# Reading a minibinder's interface with a bacterial carrier domain

The binder covers a mostly helical surface of a bacterial carrier domain-containing protein, where nonpolar side chains lie alongside a serine, a threonine and several acidic residues. The target sequence shown may be just one domain of that protein.

Target sequence: MELEKKIKGYILENYLFTDDESQLASGDSLLERGIIDSTGILEVIMFLEDEFGVTVDDDEMVPENLDSVANLVAFVQRKKATA

Starting design, a helical minibinder of 94 residues: PSEEEALRVIKSYLERIESGEYKTAEEAKRALEEAAEFLIDFFEEGGHENHARTIRDYYERLRREYPEETLENELYMLKQVLREGKLIIRFLLR

Modelled complex:
């Protein structure tokens, strides 16, 4: 809920340049929609690390964790639960 | 080199950063230039000129953002270039 708003808001502001939440569904693929490229994914990783204090390990850099707002939210929730 | 071999090379650079092997800005800068060249060559030889350009452009962006040649800046840039190369291999080539 609050986590989703922070992550979705970051993507909307920095990659879609809008505050209109209807422009991005939580399940949308960030790569397939062309919203983010590989450098953008790295920037999202750094945002997660800085904002939420999590560490993204090498084996966690996969689309199942990172390629949608929903994936990012679930990933951060899992990392915080195991901290 | 194969993707697996490139990932092992990337990992070895990251391990050297973690172990504190690079003690001067000159050492870290040399490593950064070697790693960037390795990744650019790897992607070009694999027919991925777009990814080679991505590495080059990111290196140049980092250089502009961190123009002072300090040990801290050079190690940060080395780490980020390596992470970018690894992410391309794991996300876009697999």
């Amino acid at each position: 809920m609050e986590l989703e708003k922070k992550i979705k808001g970051y993507i909307l502001e920095n990659y879609l340049f809008t505050d209109d939440e209807s422009q991005l569904a939580s399940g949308d693929s960030l790569l397939e929609r062309g919203i983010i490229d590989s450098t953008g994914i790295l920037e999202v990783i750094m945002f997660l690390e800085d904002e939420f204090g999590v560490t993204v390990d090498d084996d966690e850099m996969v689309p199942e964790n990172l390629d949608s707002v929903a994936n990012l939210v679930a990933f951060v929730q899992r990392k915080k639960a195991t901290a | 080199p194969s993707e697996e071999e490139a990932l092992r090379v990337i990992k070895s650079y990251l391990e050297r950063i973690e172990s504190g092997e690079y003690k001067t800005a000159e050492e870290a800068k040399r490593a950064l230039e070697e790693a960037a060249e390795f990744l650019i060559d790897f992607f070009e030889e694999g027919g991925h000129e777009n990814h080679a350009r991505t590495i080059r452009d990111y290196y140049e962006r980092l250089r502009r953002e961190y123009p002072e040649e300090t040990l801290e800046n050079e190690l940060y840039m080395l780490k980020q270039v390596l992470r970018e190369g690894k992410l391309i291999i794991r996300f876009l080539l697999r």

The target's helices contribute L31, S38, T39, I41, L42, E43, I45, M46, E49, D58, D59, P63 and L66 to this surface, and its loops add D37, V56, M61 and V62.

All structures and outcomes here are model predictions, and none comes from an experiment. Each design makes an edit to the best design so far, called the reference, and is compared with it. Edits always refer to binder residues.

## Design 1: E84L

The E84L variant is predicted to gain affinity for the target. With glutamate at this position in helix 4, the starting design cannot be placed reliably on the target. With leucine it can, and L84 rests against target S38 and T39. A likely reason is that leucine covers this spot without the cost of stripping water from a charged group. This design becomes the reference.

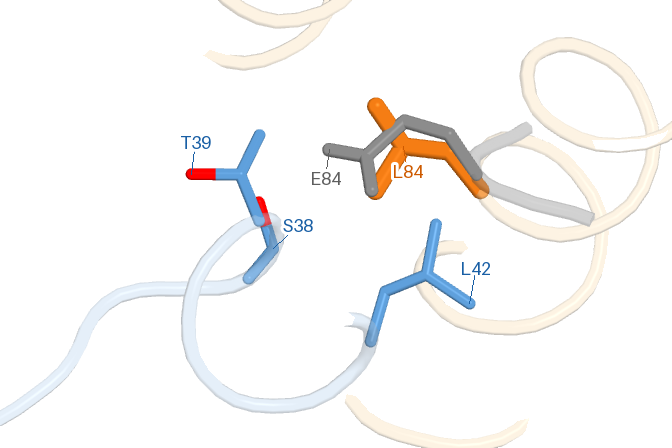
E84L beside target S38, T39 and L42, with the old side chain in gray, the new one in orange and target residues in blue. Only one of the repeated predictions is pictured each time, with dashes for its possible hydrogen bonds; the text goes by what most predictions agree on, which may be fewer bonds.

## Design 2: R94A

Were the binder to take on R94A, the expected result would be little change in binding. R94, at the end of the binder's chain, only grazes target V62, and alanine makes no lasting contact. Binder I88 also loses its contact with target S38. Neither interaction appears to count for much here, and the reference keeps R94.

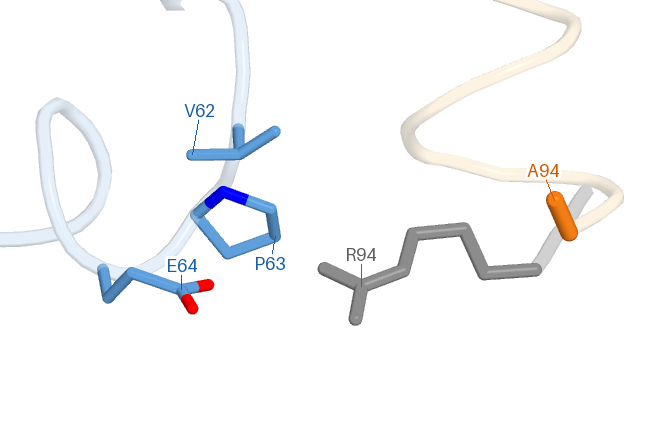
R94A near target V62, P63 and E64.

## Design 3: L84F

Predicted affinity for the L84F variant goes down sharply. Where leucine sits against target S38 and T39, phenylalanine leaves the binder without a dependable docking position. Both side chains are nonpolar, so hydrophobicity alone is not enough. The broad, rigid ring probably does not fit the space available. L84 stays.

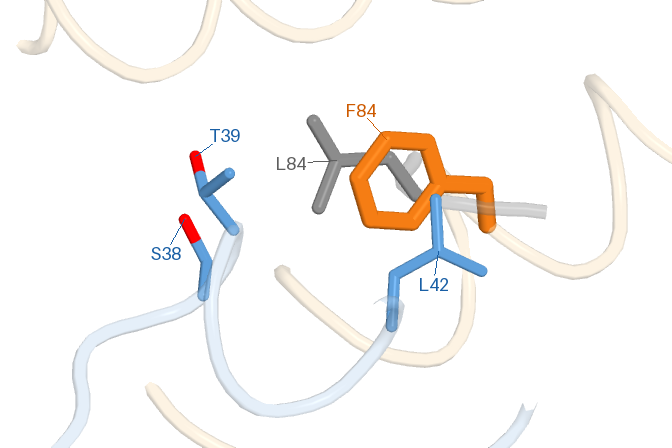
L84F alongside target S38, T39 and L42.

## Design 4: P1M

For P1M, modelled binding to the target is steady. Neither proline nor methionine at the binder's first position makes a persistent contact with the target. Far along the chain, binder F91 picks up a contact with target I41, with no evident benefit. The edit is not carried forward.

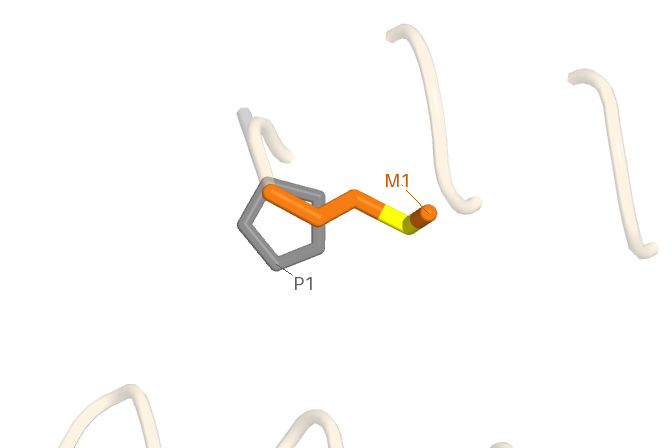
P1M, with no target residue close enough to be drawn.

## Design 5: R61K

If the binder is given R61K, it is expected to bind the target much as before. R61, in binder helix 3, forms a salt bridge with target E43, and lysine forms it too. Either long, positively charged side chain seems able to reach this acid. The reference retains arginine.

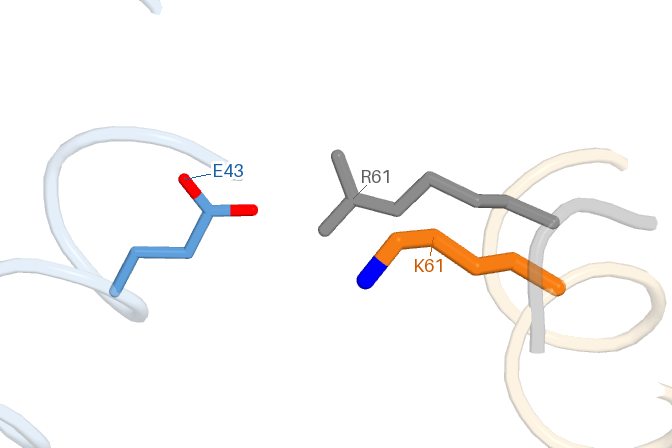
R61K opposite target E43.

## Design 6: L87D

The L87D variant is predicted to lose a great deal of affinity. L87, in binder helix 4, lies against target S38 and I41, and with aspartate there the complex has no reliable arrangement. The edit likely does double damage, removing nonpolar contact and pressing a negative charge against a largely hydrophobic surface. Leucine is kept.

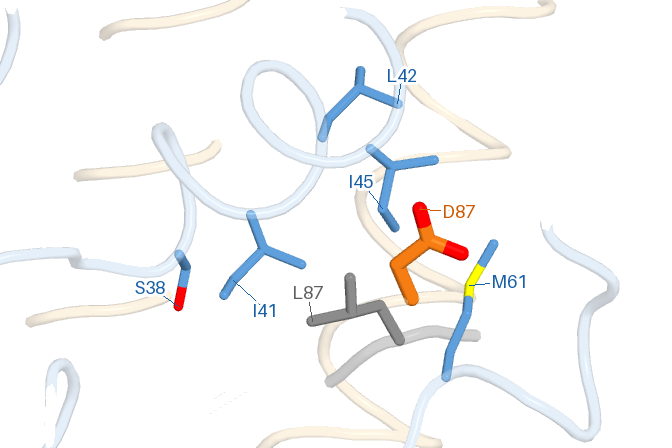
L87D among target S38, I41, L42, I45 and M61.

## Design 7: L92E

Were the binder to take on L92E, the predicted result would be a large improvement in binding. L92, near the end of helix 4, only brushes target L31 and S38. Glutamate hydrogen bonds to both the backbone and the side chain of target S38. A carboxylate is a good acceptor for amide and hydroxyl hydrogens, which plausibly explains the gain.

Elsewhere, binder R90 gains a hydrogen bond to the backbone of target M61, while binder Y58 and L87 lose their packing against target T39 and S38, respectively. The reference is now E84L+L92E.

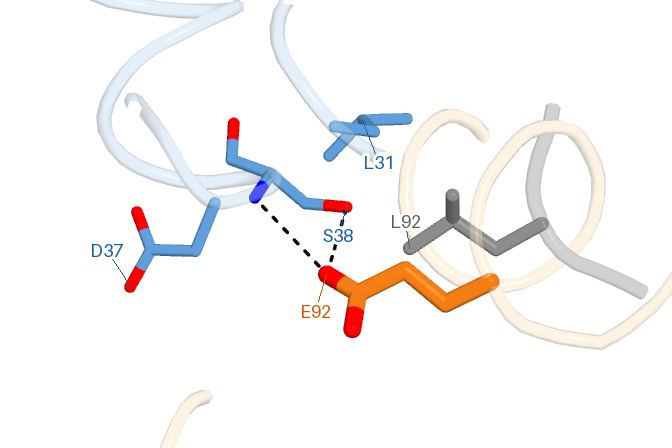
L92E beside target L31, D37 and S38.

## Design 8: Q80Y

Predicted affinity for the Q80Y variant goes down. Q80, in binder helix 4, skims target L42 and M46, and tyrosine makes fuller contact with both. However, binder R83 comes away from target L42 and forms a salt bridge with target D58, while binder K86 loses its own bridge to that acid. The ring may cost more by disturbing its neighbours than it earns in contact. Q80 stays.

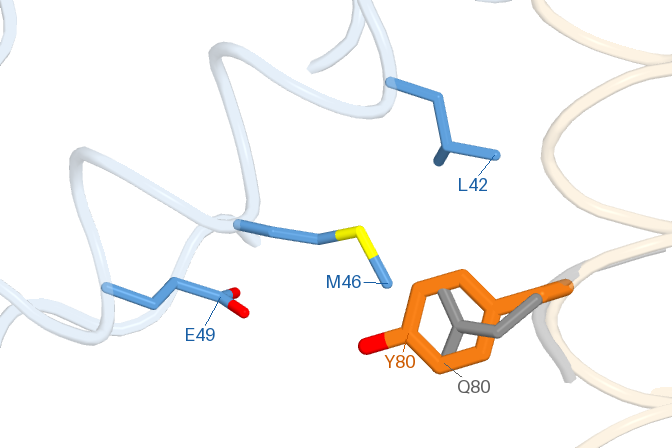
Q80Y near target L42, M46 and E49.

## Design 9: F91N

For F91N, computed binding to the target is much lower. F91, in binder helix 4, nestles among target L31, I41, M61, V62, P63 and L66. Asparagine makes only glancing contact with target I41 and P63, and binder R90 loses its hydrogen bond to the backbone of target M61. A small polar amide is probably a poor filler for this hydrophobic pocket. The edit is dropped.

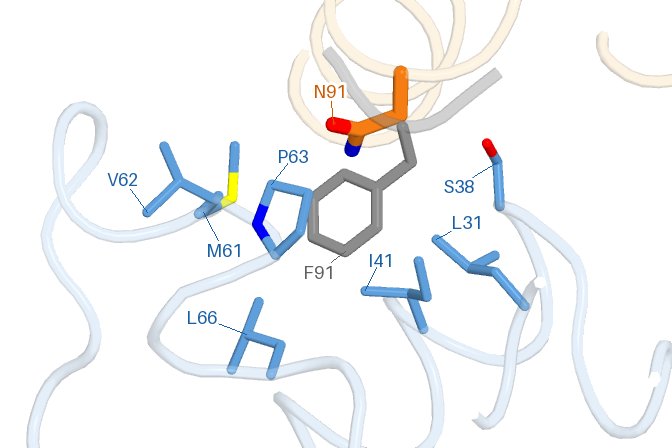
F91N among target L31, I41, M61, V62, P63 and L66.

## Design 10: F91L

If the binder is given F91L, it is predicted to bind about equally well. Leucine holds on to target L31, I41 and P63, though it gives up the ring's contacts with target M61, V62 and L66. Read together with F91N, this suggests that the pocket needs a sizeable nonpolar group, which need not be aromatic. The reference keeps F91.

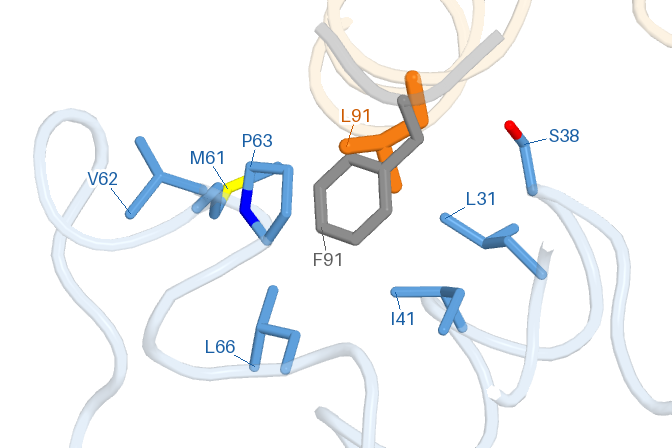
F91L among target L31, I41, M61, V62, P63 and L66.

## Design 11: S19R

The S19R variant is expected to keep roughly the affinity of the reference. Position 19 is in binder helix 1, where neither serine nor arginine engages the target. Although the target is acidic, positive charge added this far from it seems to offer nothing. S19 remains.

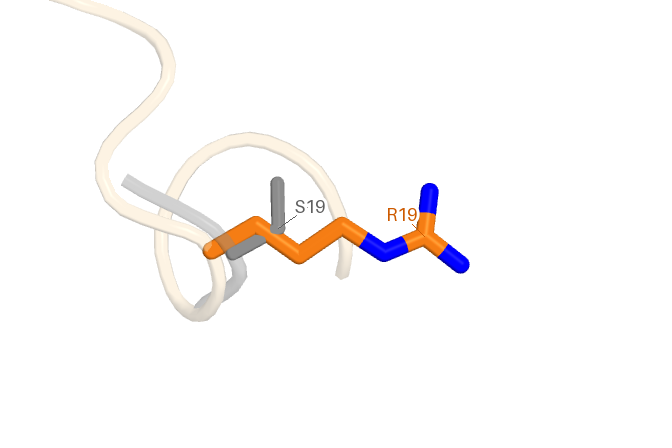
S19R, with no target residue near enough to appear.

## Design 12: L84M

Were the binder to take on L84M, the modelled result would be a large loss of binding. Methionine keeps leucine's contacts with target S38 and T39 and also reaches target L42, while binder R83 loses its hydrogen bond to the backbone of target V56. These changes do not readily explain so large a drop. Since glutamate and phenylalanine also do worse here, the site may favor leucine's particular branched shape. L84 is retained.

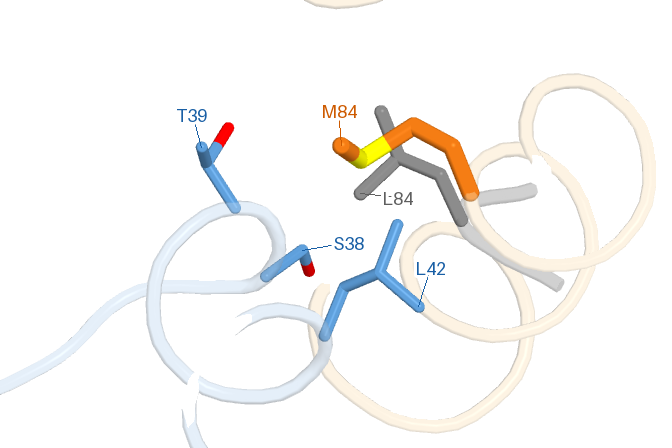
L84M beside target S38, T39 and L42.

## Design 13: R83V

Predicted affinity for the R83V variant stays about the same. R83, in binder helix 4, lies across target L42 and M61, forms a salt bridge with target E49 and hydrogen bonds to the backbone of target V56. Valine preserves only the nonpolar contacts. The polar interactions apparently add little on balance, perhaps because water satisfies those groups nearly as well. The reference is unchanged.

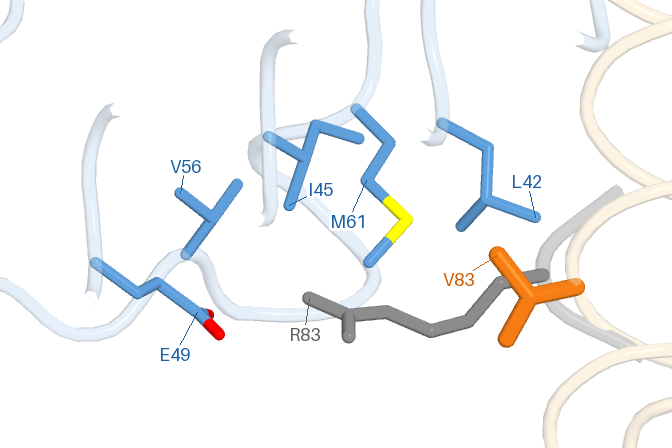
R83V near target L42, I45, E49, V56 and M61.

## Design 14: Y58L

For Y58L, predicted binding to the target holds steady. Y58, in binder helix 3, leans on target L42, which leucine only just reaches. Loosening this contact has no clear cost, so the ring appears to play a minor part. The reference keeps tyrosine.

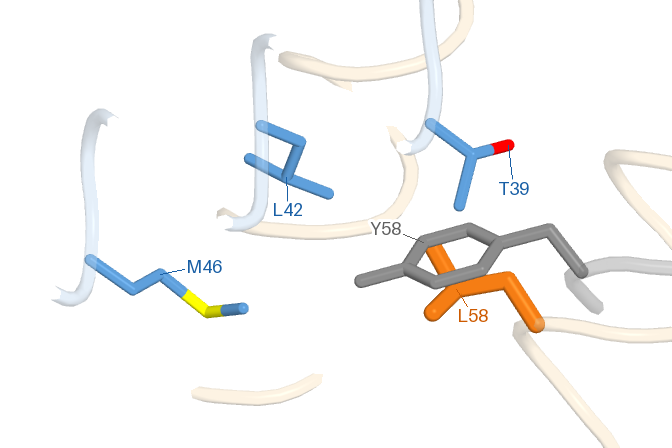
Y58L opposite target T39, L42 and M46.

## Design 15: E92D

If the binder is given E92D, it is expected to bind the target less well. Aspartate keeps the hydrogen bond to the side chain of target S38 but loses the one to its backbone. Binder R83 and R90 also lose their hydrogen bonds to the backbone of target V56 and M61, respectively. The charge is the same and the side chain is one carbon shorter, so reach is the likely difference. E92 stays.

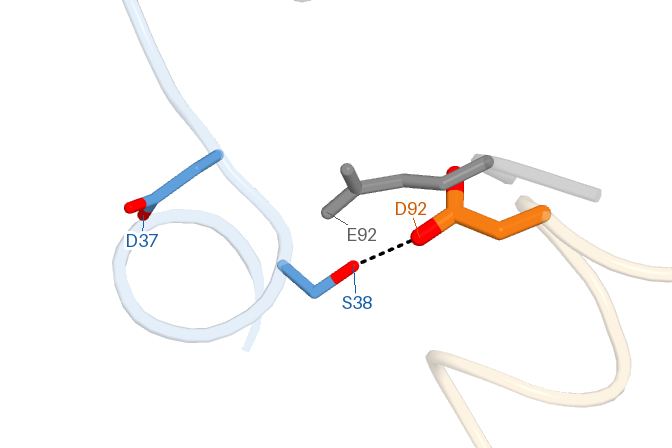
E92D beside target D37 and S38.

## Design 16: K86R

The K86R variant is predicted to lose affinity for the target. K86, in binder helix 4, lies against target D58 and forms a salt bridge with it, and arginine does both as well. Binder R83 loses its hydrogen bond to the backbone of target V56, but R83V gives that up without penalty. The contacts therefore leave this result unexplained. Lysine is kept.

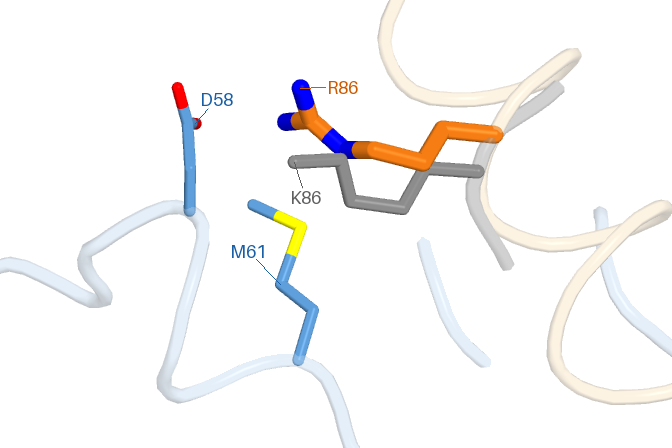
K86R near target D58 and M61.

## Design 17: R90I

Were the binder to take on R90I, the computed result would be a large improvement in binding. R90, in helix 4, hydrogen bonds to the backbone of target D58 and M61, whereas isoleucine makes only light contact with target M61 and P63. Meanwhile, binder K86 gains a hydrogen bond to the backbone of target D58, and the backbone of binder L87 gains one to target S38.

Isoleucine's own contacts seem too slight to account for the gain. Replacing a long, charged side chain with a compact nonpolar one may let the helix settle better against the target. The reference becomes E84L+R90I+L92E.

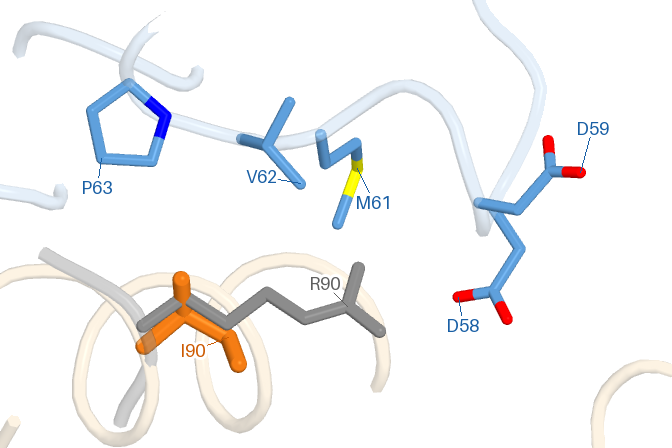
R90I alongside target D58, D59, M61, V62 and P63.

## Design 18: K86G

Predicted affinity for the K86G variant is essentially unchanged. Binder K86 touches target D58 and M61, and holds the aspartate through both a salt bridge and a hydrogen bond to its backbone. Glycine keeps none of this. Lysine's interactions may only just repay the cost of immobilizing and desolvating it, which would imply that the K86R loss reflects a burden peculiar to arginine. The edit is not carried forward.

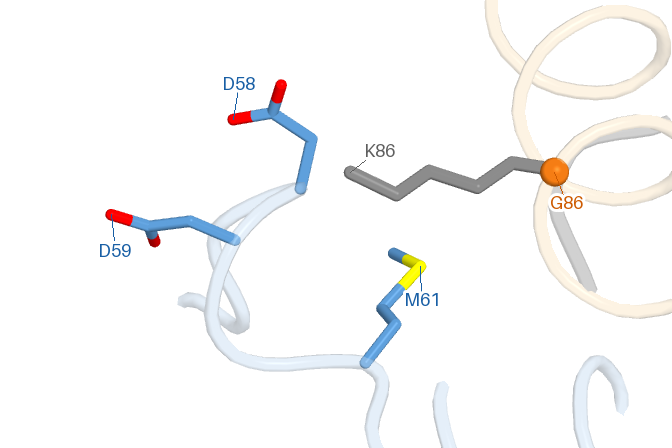
K86G near target D58, D59 and M61.

## What this target wants from a binder

The best design overall is E84L+R90I+L92E. It is predicted to bind far better than the starting design, and its interface is modelled with confidence.

Final sequence: PSEEEALRVIKSYLERIESGEYKTAEEAKRALEEAAEFLIDFFEEGGHENHARTIRDYYERLRREYPEETLENELYMLKQVLRLGKLIIIFELR

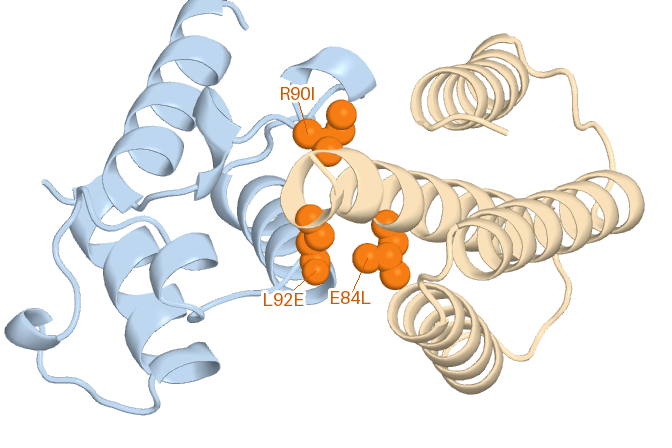
The whole final complex, with the target in pale blue, the binder in pale orange and the side chains changed by E84L+R90I+L92E as orange spheres.

The predictions favor an interface carried mainly by binder helix 4. Position 84 does best with leucine against target S38 and T39. Leucine also suits position 87, which in the final design meets target I41, L42, I45 and M61. Position 91 needs a substantial nonpolar side chain, either phenylalanine or leucine, for the pocket around target L31, I41 and P63. Beside this core, isoleucine is preferred to arginine at 90, and glutamate at 92 has the length to bond with both the backbone and the side chain of target S38.

The surrounding binder positions are more forgiving. Predicted binding holds with leucine at 58, lysine at 61, valine at 83 or glycine at 86, each tried alone, and with the edits at 1, 19 and 94. The salt bridges to target E49 and D58 each appear dispensable.

The predictions argue against acidic residues at binder positions 84 and 87, phenylalanine or methionine at 84, and a small polar residue such as asparagine at 91. They also disfavor leucine or aspartate at 92, tyrosine at 80 and arginine at 86. Extra contacts do not reliably help on this surface, where the predictions reward well-fitting nonpolar side chains and a carboxylate placed to reach target S38.